Mutating a minibinder against an acyl-CoA thioesterase

The target is an acyl-CoA thioesterase from a Verrucomicrobiota bacterium. The site combines a strand and loop near its N-terminus with two helical patches, which the 69-residue binder meets through its first two helices. All structures here are modelled, and every effect on binding is a prediction drawn from them, not a measurement.

Target sequence: MRFNPAMFCHRMRVTYADCTIGNHVYYSRYLDFLEAARGELFRSLGHPFLAWQERGVIFPVLEARLRYHQPARYDDELAVHIEVAALRRAFLTLAYRVERAADGALLLEAETRHVCTSLDEKPRRIPPELADALEPHWRPIAEPLHDPPTEIED

Starting binder: MEELLELVRQIVEQGRRLGASQLRRTGDPEAAAAYQKKYQDVRHRNLSKRLPPEQREAFARLYREGVAQ

The two are predicted to dock like this:
Amino acid sequence: MRFNPAMFCHRMRVTYADCTIGNHVYYSRYLDFLEAARGELFRSLGHPFLAWQERGVIFPVLEARLRYHQPARYDDELAVHIEVAALRRAFLTLAYRVERAADGALLLEAETRHVCTSLDEKPRRIPPELADALEPHWRPIAEPLHDPPTEIED
Amino acid sequence: MEELLELVRQIVEQGRRLGASQLRRTGDPEAAAAYQKKYQDVRHRNLSKRLPPEQREAFARLYREGVAQ
């Protein structure tokens, strides 16, 4: 897998609220970490989601795919890397890598697929100024997210 | 020509703000510089495509000067 060192990075720290009794992050909490990274990217570009929502433009999630490699634990600092995997007229796919900052361990890979819509959820074109701001974050070589392994995987 | 200079200024300043933000977030000066450069270069390329062909060389020259200081 090829990691782009010029990726946008969001940093956060795991709290007890994120963890299950076995001292690892509960699997669904990672979705909130991805959302935080996505929000910080858009905010840093001057295109916060709230401003788009106020202009009648939203980006519902159509699909989220996650591949868990190693658990995160209480008090880990996470580096959430995000880049654009696909940018189409009405569709945006974001790719994420979650690493433990202390040792660089890859904890999770993910993708979220979004559709740009009006408030009544009818698809529409991604605003050109937003597409322009997102394009520098495009991954030049699209790498598929690893499918979850199966017990019979050949 | 004033229009081209303003476009260059916007790209350079936006990239510098984003690079500084990434430096604060990561503490990694080389990664932040790479992020800044990638942002600025892609924005420059995309804007150049929208310009009349006869303005593109001047825009490229101003851009190189602007990112160099």

Mutations are always in the binder, and target residues are labelled as such. Each mutant is built on the running best and compared with it.

1. Q: Are L18R, T26M, K38E and Y39P bad news for binding? A: Yes, predicted binding suffers greatly, and no reliable pose emerges. In the starting design, L18 rests on target S44 and L45, and Y39 on target P136 and H137. A charge at the first contact and a helix-breaking proline at the second are plausible causes, though neither is tested alone.

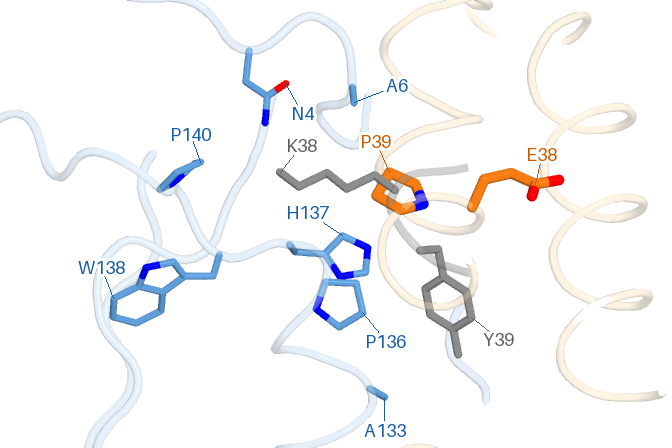
Y39P and K38E overlaid on the earlier pose near target A6, P136 and H137, with old side chains gray, new ones orange and target residues blue. The close-ups each come from a single predicted structure, whose polar contacts are dashed; some don't hold up in repeat predictions, and the text doesn't count them.

2. Q: Will L18F, Q22M, R25Y and Y35R let the binder engage the target more strongly? A: No, far less strongly in the prediction, with no settled pose. The set removes R25's salt bridge to target E40 and the Y35 ring, which lies against target A6, M7 and F8 and hydrogen-bonds to target H137. Any of these losses could matter.

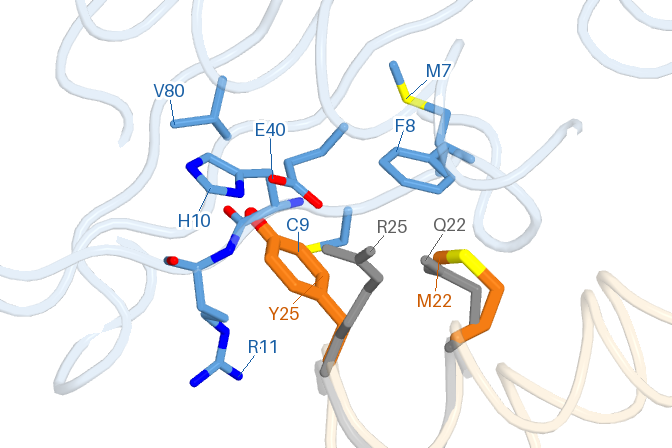
R25Y and Q22M overlaid on the earlier pose near target F8, C9 and E40.

3. Q: Does K38N give the target a stronger partner than the running best? A: Yes, a stronger predicted partner, and it becomes the running best. In helix 2, K38 leaned on target A6, whereas N38 hydrogen-bonds to the backbone of target P136. A short amide probably makes a better anchor here than a flexible lysine. Q22 also trades packing on target F8 for a hydrogen bond to the target M7 backbone.

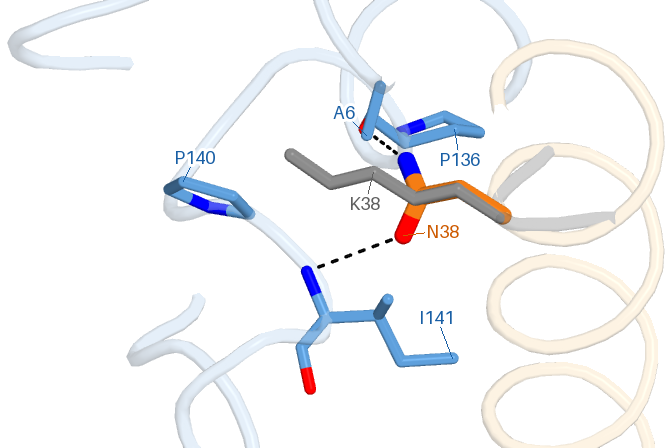
K38N near target A6 and P136, with the old binder overlaid on the new pose.

4. Q: Do L18F, Q22R, A34E and Y39H improve, impair or maintain binding? A: They likely impair it severely, leaving the pose uncertain. Q22 was hydrogen-bonding to the backbone of target M7 and C9, and a longer arginine may not fit that spacing. The altered shapes at L18 and Y39 could equally be responsible.

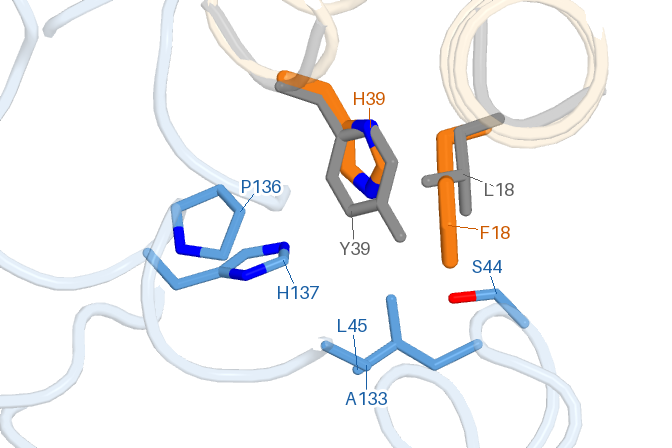
L18F and Y39H overlaid on the earlier pose near target S44, L45, P136 and H137.

5. Q: Is R25A bad news for binding? A: Yes, predicted binding suffers. R25, in helix 1, lay against target F8 and hydrogen-bonded to the target C9 backbone, while alanine only grazes target C9 and R11. The pose shifts: S21 gains a hydrogen bond to target S44, but T26 loses its packing on target C9 and Y35 its packing on target H137. In this setting, the arginine seems to help hold the binder in place.

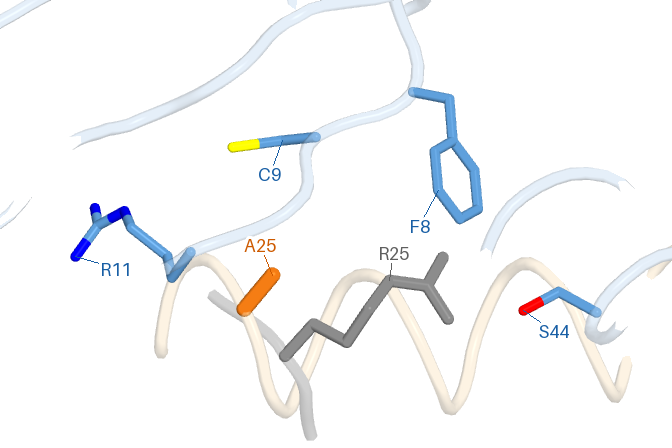
R25A beside target F8, C9 and R11.

6. Q: Will A34G, Y39L, R45N and N46K make the binder engage more strongly? A: No, much less strongly by prediction, and the model cannot place it reliably. Y39's ring against target P136 and H137 is gone, as is the N46 amide that bonded to target E135. Glycine may also loosen helix 2.

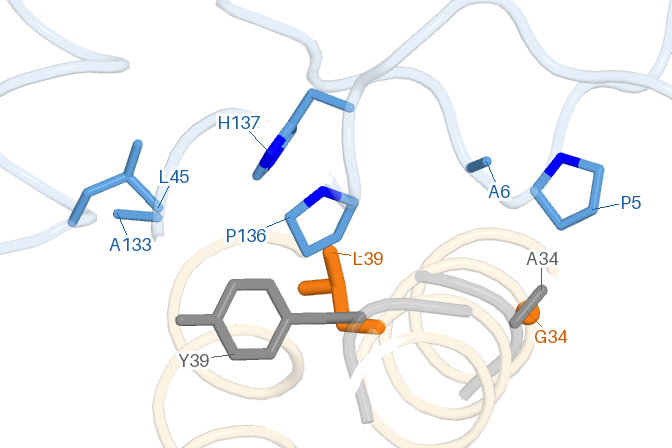
Y39L and A34G near target P5, A6, P136 and H137.

7. Q: Do A34W, N38I, V42Y and R43I give the target a stronger partner? A: No, a far weaker predicted one, with no dependable pose. N38, V42 and R43 all met target P136. Isoleucine cannot make N38's side-chain hydrogen bond, and tyrosine may crowd the space valine filled, though the effects cannot be separated.

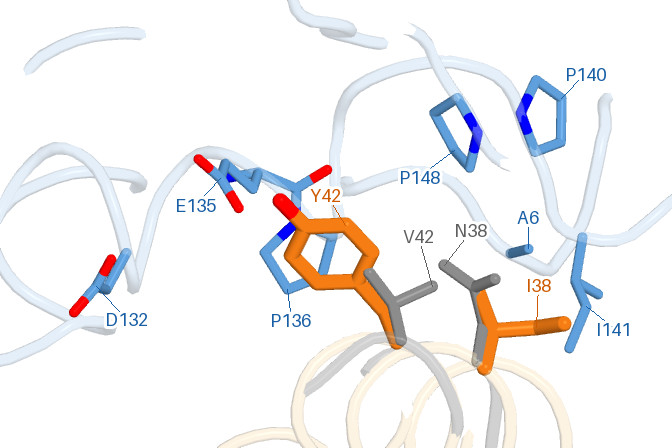
V42Y and N38I overlaid on the earlier pose near target E135, P136 and P140.

8. Q: Does R43L improve, impair or maintain binding? A: It likely impairs it greatly, and this mutation alone leaves the pose unresolved. R43, in helix 2, lay along target D132 and P136. Leucine keeps some hydrocarbon surface but lacks arginine's reach and positive charge, which probably suit the acidic neighbourhood.

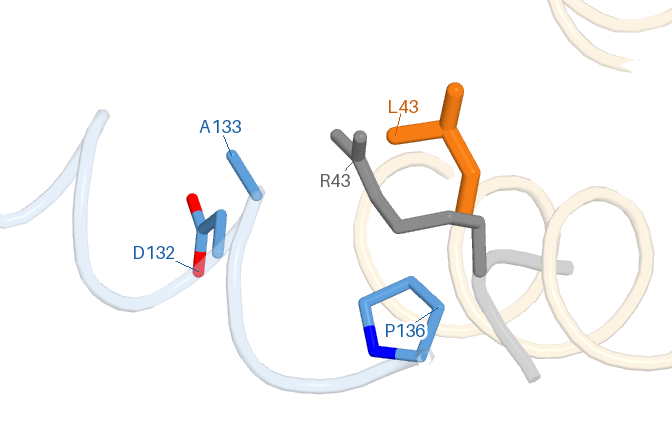
R43L beside target D132, A133 and P136.

9. Q: Are S21N, R25A, A31K and Q55E bad news for binding? A: No, good news: predicted binding rises, and all four enter the running best. A25 now sits on target C9, and its backbone hydrogen-bonds to target R11. Q22 packs against target F8 and C9, giving up its bond to target M7. K31 reaches target M1 as well as F3, N21 brushes target F8 and S44, and E55 makes no lasting contact. Since R25A alone was unfavorable, its companions apparently compensate or help it sit differently.

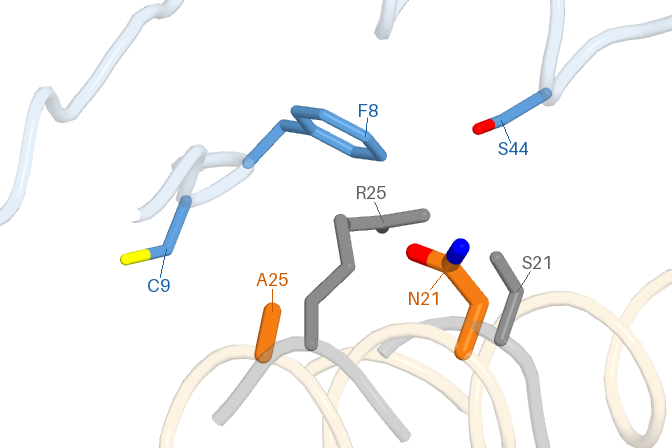
R25A and S21N near target F8, C9 and S44.

10. Q: Will L18G, K31M, R43N and R50W let the binder engage more strongly? A: No, far less strongly in the model, which finds no trustworthy pose. Glycine removes the side chain covering target S44 and L45. Both arginines beside target D132 also go, including the salt bridge from R50, so nonpolar packing and charge pairing probably both suffer.

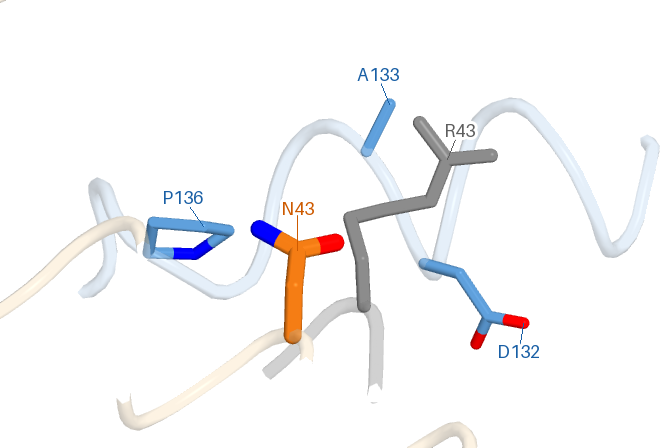
R43N beside target D132, A133 and P136.

11. Q: Do V8A, T26L, D41E and R45K give the target a stronger partner than the running best? A: Yes, a stronger predicted partner, and all four are carried forward. T26 touched target C9 and made a backbone hydrogen bond to target R11. L26 lacks that bond but spans target F3 and C9, a nonpolar pair that should suit leucine. The other three make no steady target contact, so T26L is the likeliest contributor, although it is not isolated.

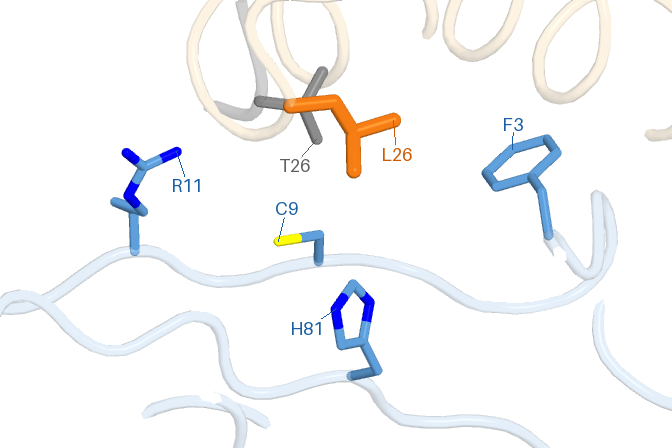
T26L among target F3, C9, R11 and H81.

12. Q: Do L26I, K31R, A34P and R43Y improve, impair or maintain binding? A: They likely impair it heavily, and no clear pose remains. L26 and K31 both touched target F3, and both change shape. Proline probably disrupts helix 2, and the arginine lying along target D132, A133 and P136 is lost too.

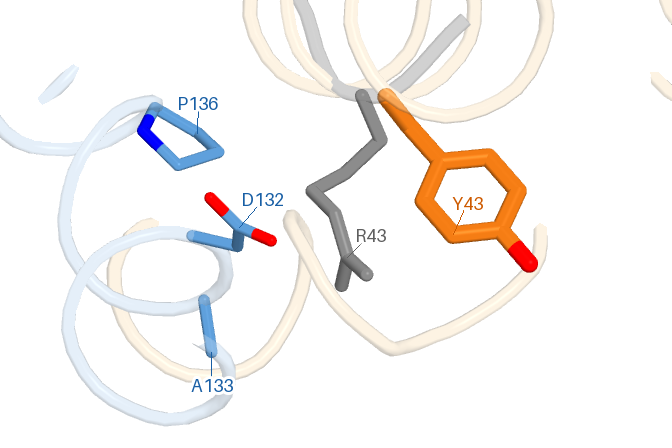
R43Y overlaid on the earlier pose near target D132, A133 and P136.

13. Q: Is A58E bad news for binding? A: Yes, predicted binding suffers. Position 58 is in helix 3, and neither residue makes steady contact with the target, so direct contacts do not explain the result. Elsewhere, Q14 and Y39 pick up target L45, while Y39 loses target H137 and R43 loses target P136.

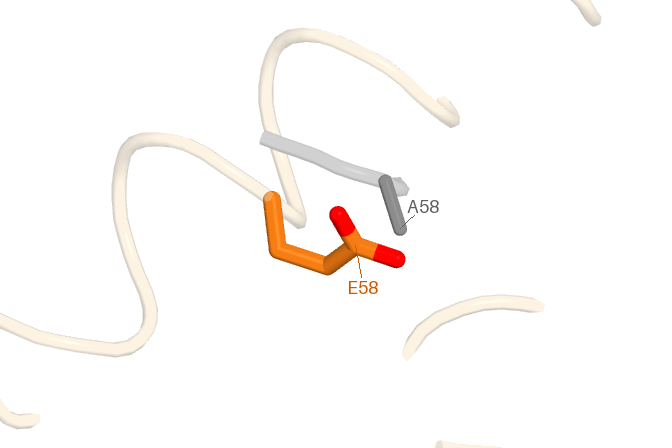
A58E, with no target residue close enough to be drawn.

14. Q: Will R43S let the binder engage more strongly? A: No, less strongly, the model predicts. Serine only skims target P136, where arginine also covered target D132 and A133. New contacts from A34 to target F3, N38 to target P140 and E41 to target I141 apparently do not make up for this. The drop is milder than with leucine, perhaps because a small polar group is easier to accommodate here.

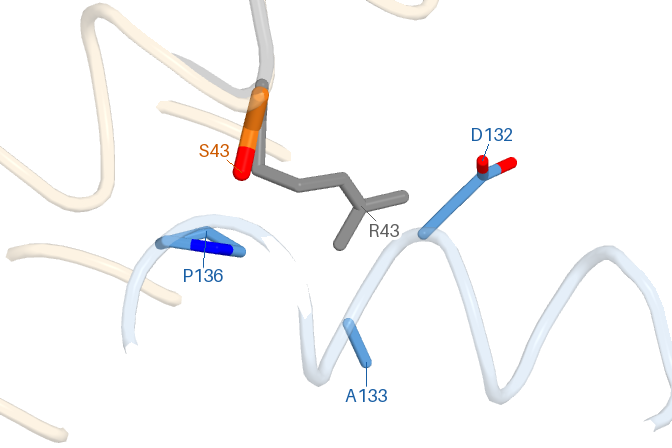
R43S beside target D132, A133 and P136.

15. Q: Do Q14I, A34M, Y35G and R43G give the target a stronger partner? A: No, a much weaker predicted one that cannot be placed with confidence. Y35 linked target M7 and F8 to target H137, and R43 covered the patch around target P136. Glycines strip away both side chains and may destabilize their helix.

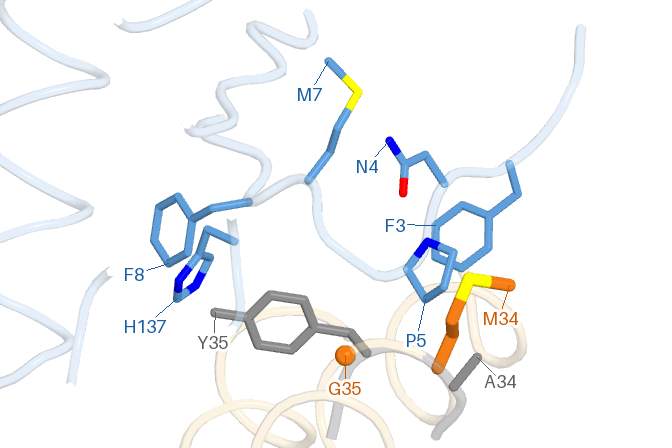
Y35G and A34M overlaid on the earlier pose near target P5, M7, F8 and H137.

16. Q: Does R43Y improve, impair or maintain binding? A: It likely impairs it sharply, leaving no reliable pose. Tyrosine is large, but its rigid, neutral ring probably cannot follow target D132, A133 and P136 as arginine does. Together with leucine and serine, this suggests that the position needs length, flexibility and positive charge more than bulk.

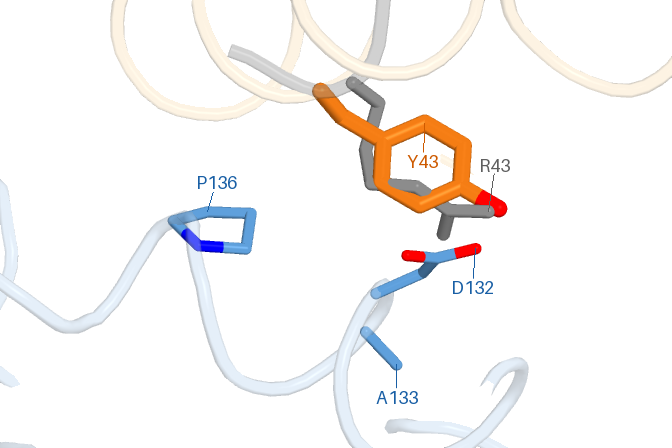
R43Y overlaid on the earlier pose beside target D132, A133 and P136.

17. Q: Are L26V, Y35N, R43L and N46Y bad news for binding? A: Yes, predicted binding suffers badly, and the pose is uncertain. R43L was already very unfavorable alone in an earlier design and may be sufficient explanation. Smaller side chains at 26 and 35 could also leave target F3 and F8 less covered.

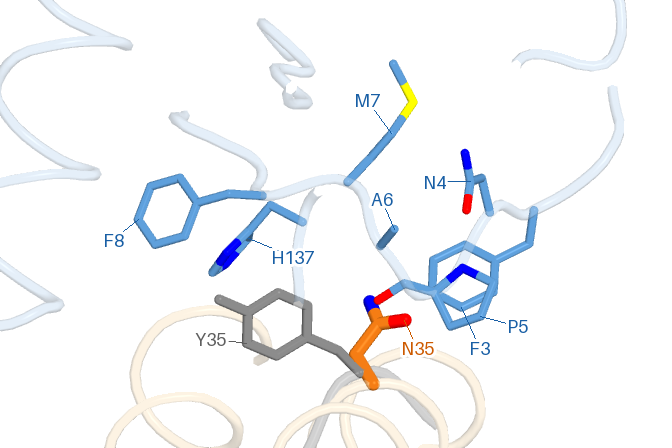
Y35N overlaid on the earlier pose near target M7, F8 and H137.

18. Q: Will N21L, Q22L, L26I and Y35W make the binder engage more strongly? A: No, far less strongly in the prediction, with no settled pose even though R43 remains. All four original residues touched target F8 or C9. Leucine cannot reproduce Q22's side-chain bond to the target C9 backbone, and tryptophan lacks Y35's hydroxyl, so added hydrophobicity may cost specific hydrogen bonds.

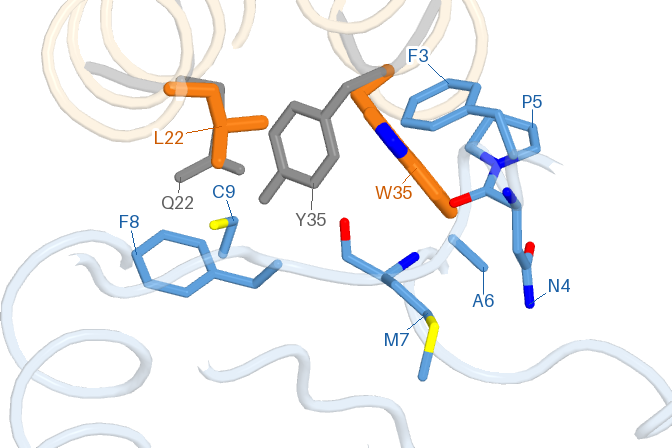
Y35W and Q22L overlaid on the earlier pose near target M7, F8 and C9.

19. Q: Do L18A, Y35H, Y39W and V42D give the target a stronger partner than the running best? A: No, a far weaker predicted one, without a dependable pose. Alanine offers less surface to target L45, and both tyrosines beside target H137 change size. Aspartate puts a negative charge where valine met target P136, near target E135, which is probably unfavorable.

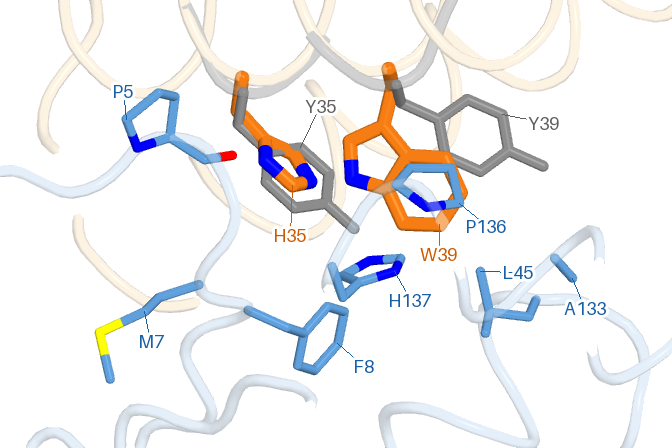
Y35H and Y39W overlaid on the earlier pose near target F8, P136 and H137.

The overall best is mutant 11, which carries V8A, S21N, R25A, T26L, A31K, K38N, D41E, R45K and Q55E. Its predicted binding is far better than the starting design's, and its interface is modelled with confidence.

Final binder: MEELLELARQIVEQGRRLGANQLRALGDPEKAAAYQKNYQEVRHKNLSKRLPPEEREAFARLYREGVAQ

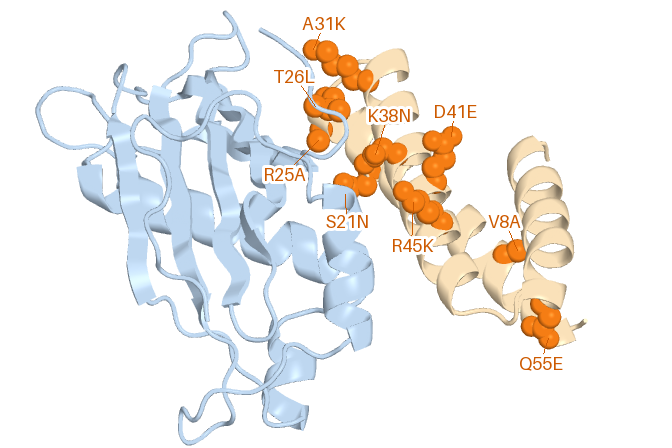
The final complex, with the target pale blue, the binder pale orange and side chains that differ from the start as orange spheres.

On helix 1, the predictions favor leucines at 18 and 26, against target L45 and target F3 and C9 respectively. Amides at 21 and 22 sit by target F8, with Q22 bonding to the target C9 backbone. Alanine at 25 is favored only alongside other mutations.

On helix 2, the clearest predicted preferences are arginine at 43, along target D132, A133 and P136, and asparagine at 38, which ends up bonding to target R139 and the target P136 backbone. The best design also has K31 on target F3, tyrosines at 35 and 39 around target H137, compact V42 on target P136, N46 bonded to target E135, and R50 paired with target D132. Support for these is less direct, because they were changed only in groups.

The predictions argue against leucine, tyrosine or serine at 43, and against glutamate at 58 despite its distance from the target. More tentatively, they disfavor proline or glycine in the contacting helices and replacing hydrogen-bonding side chains with hydrophobic bulk.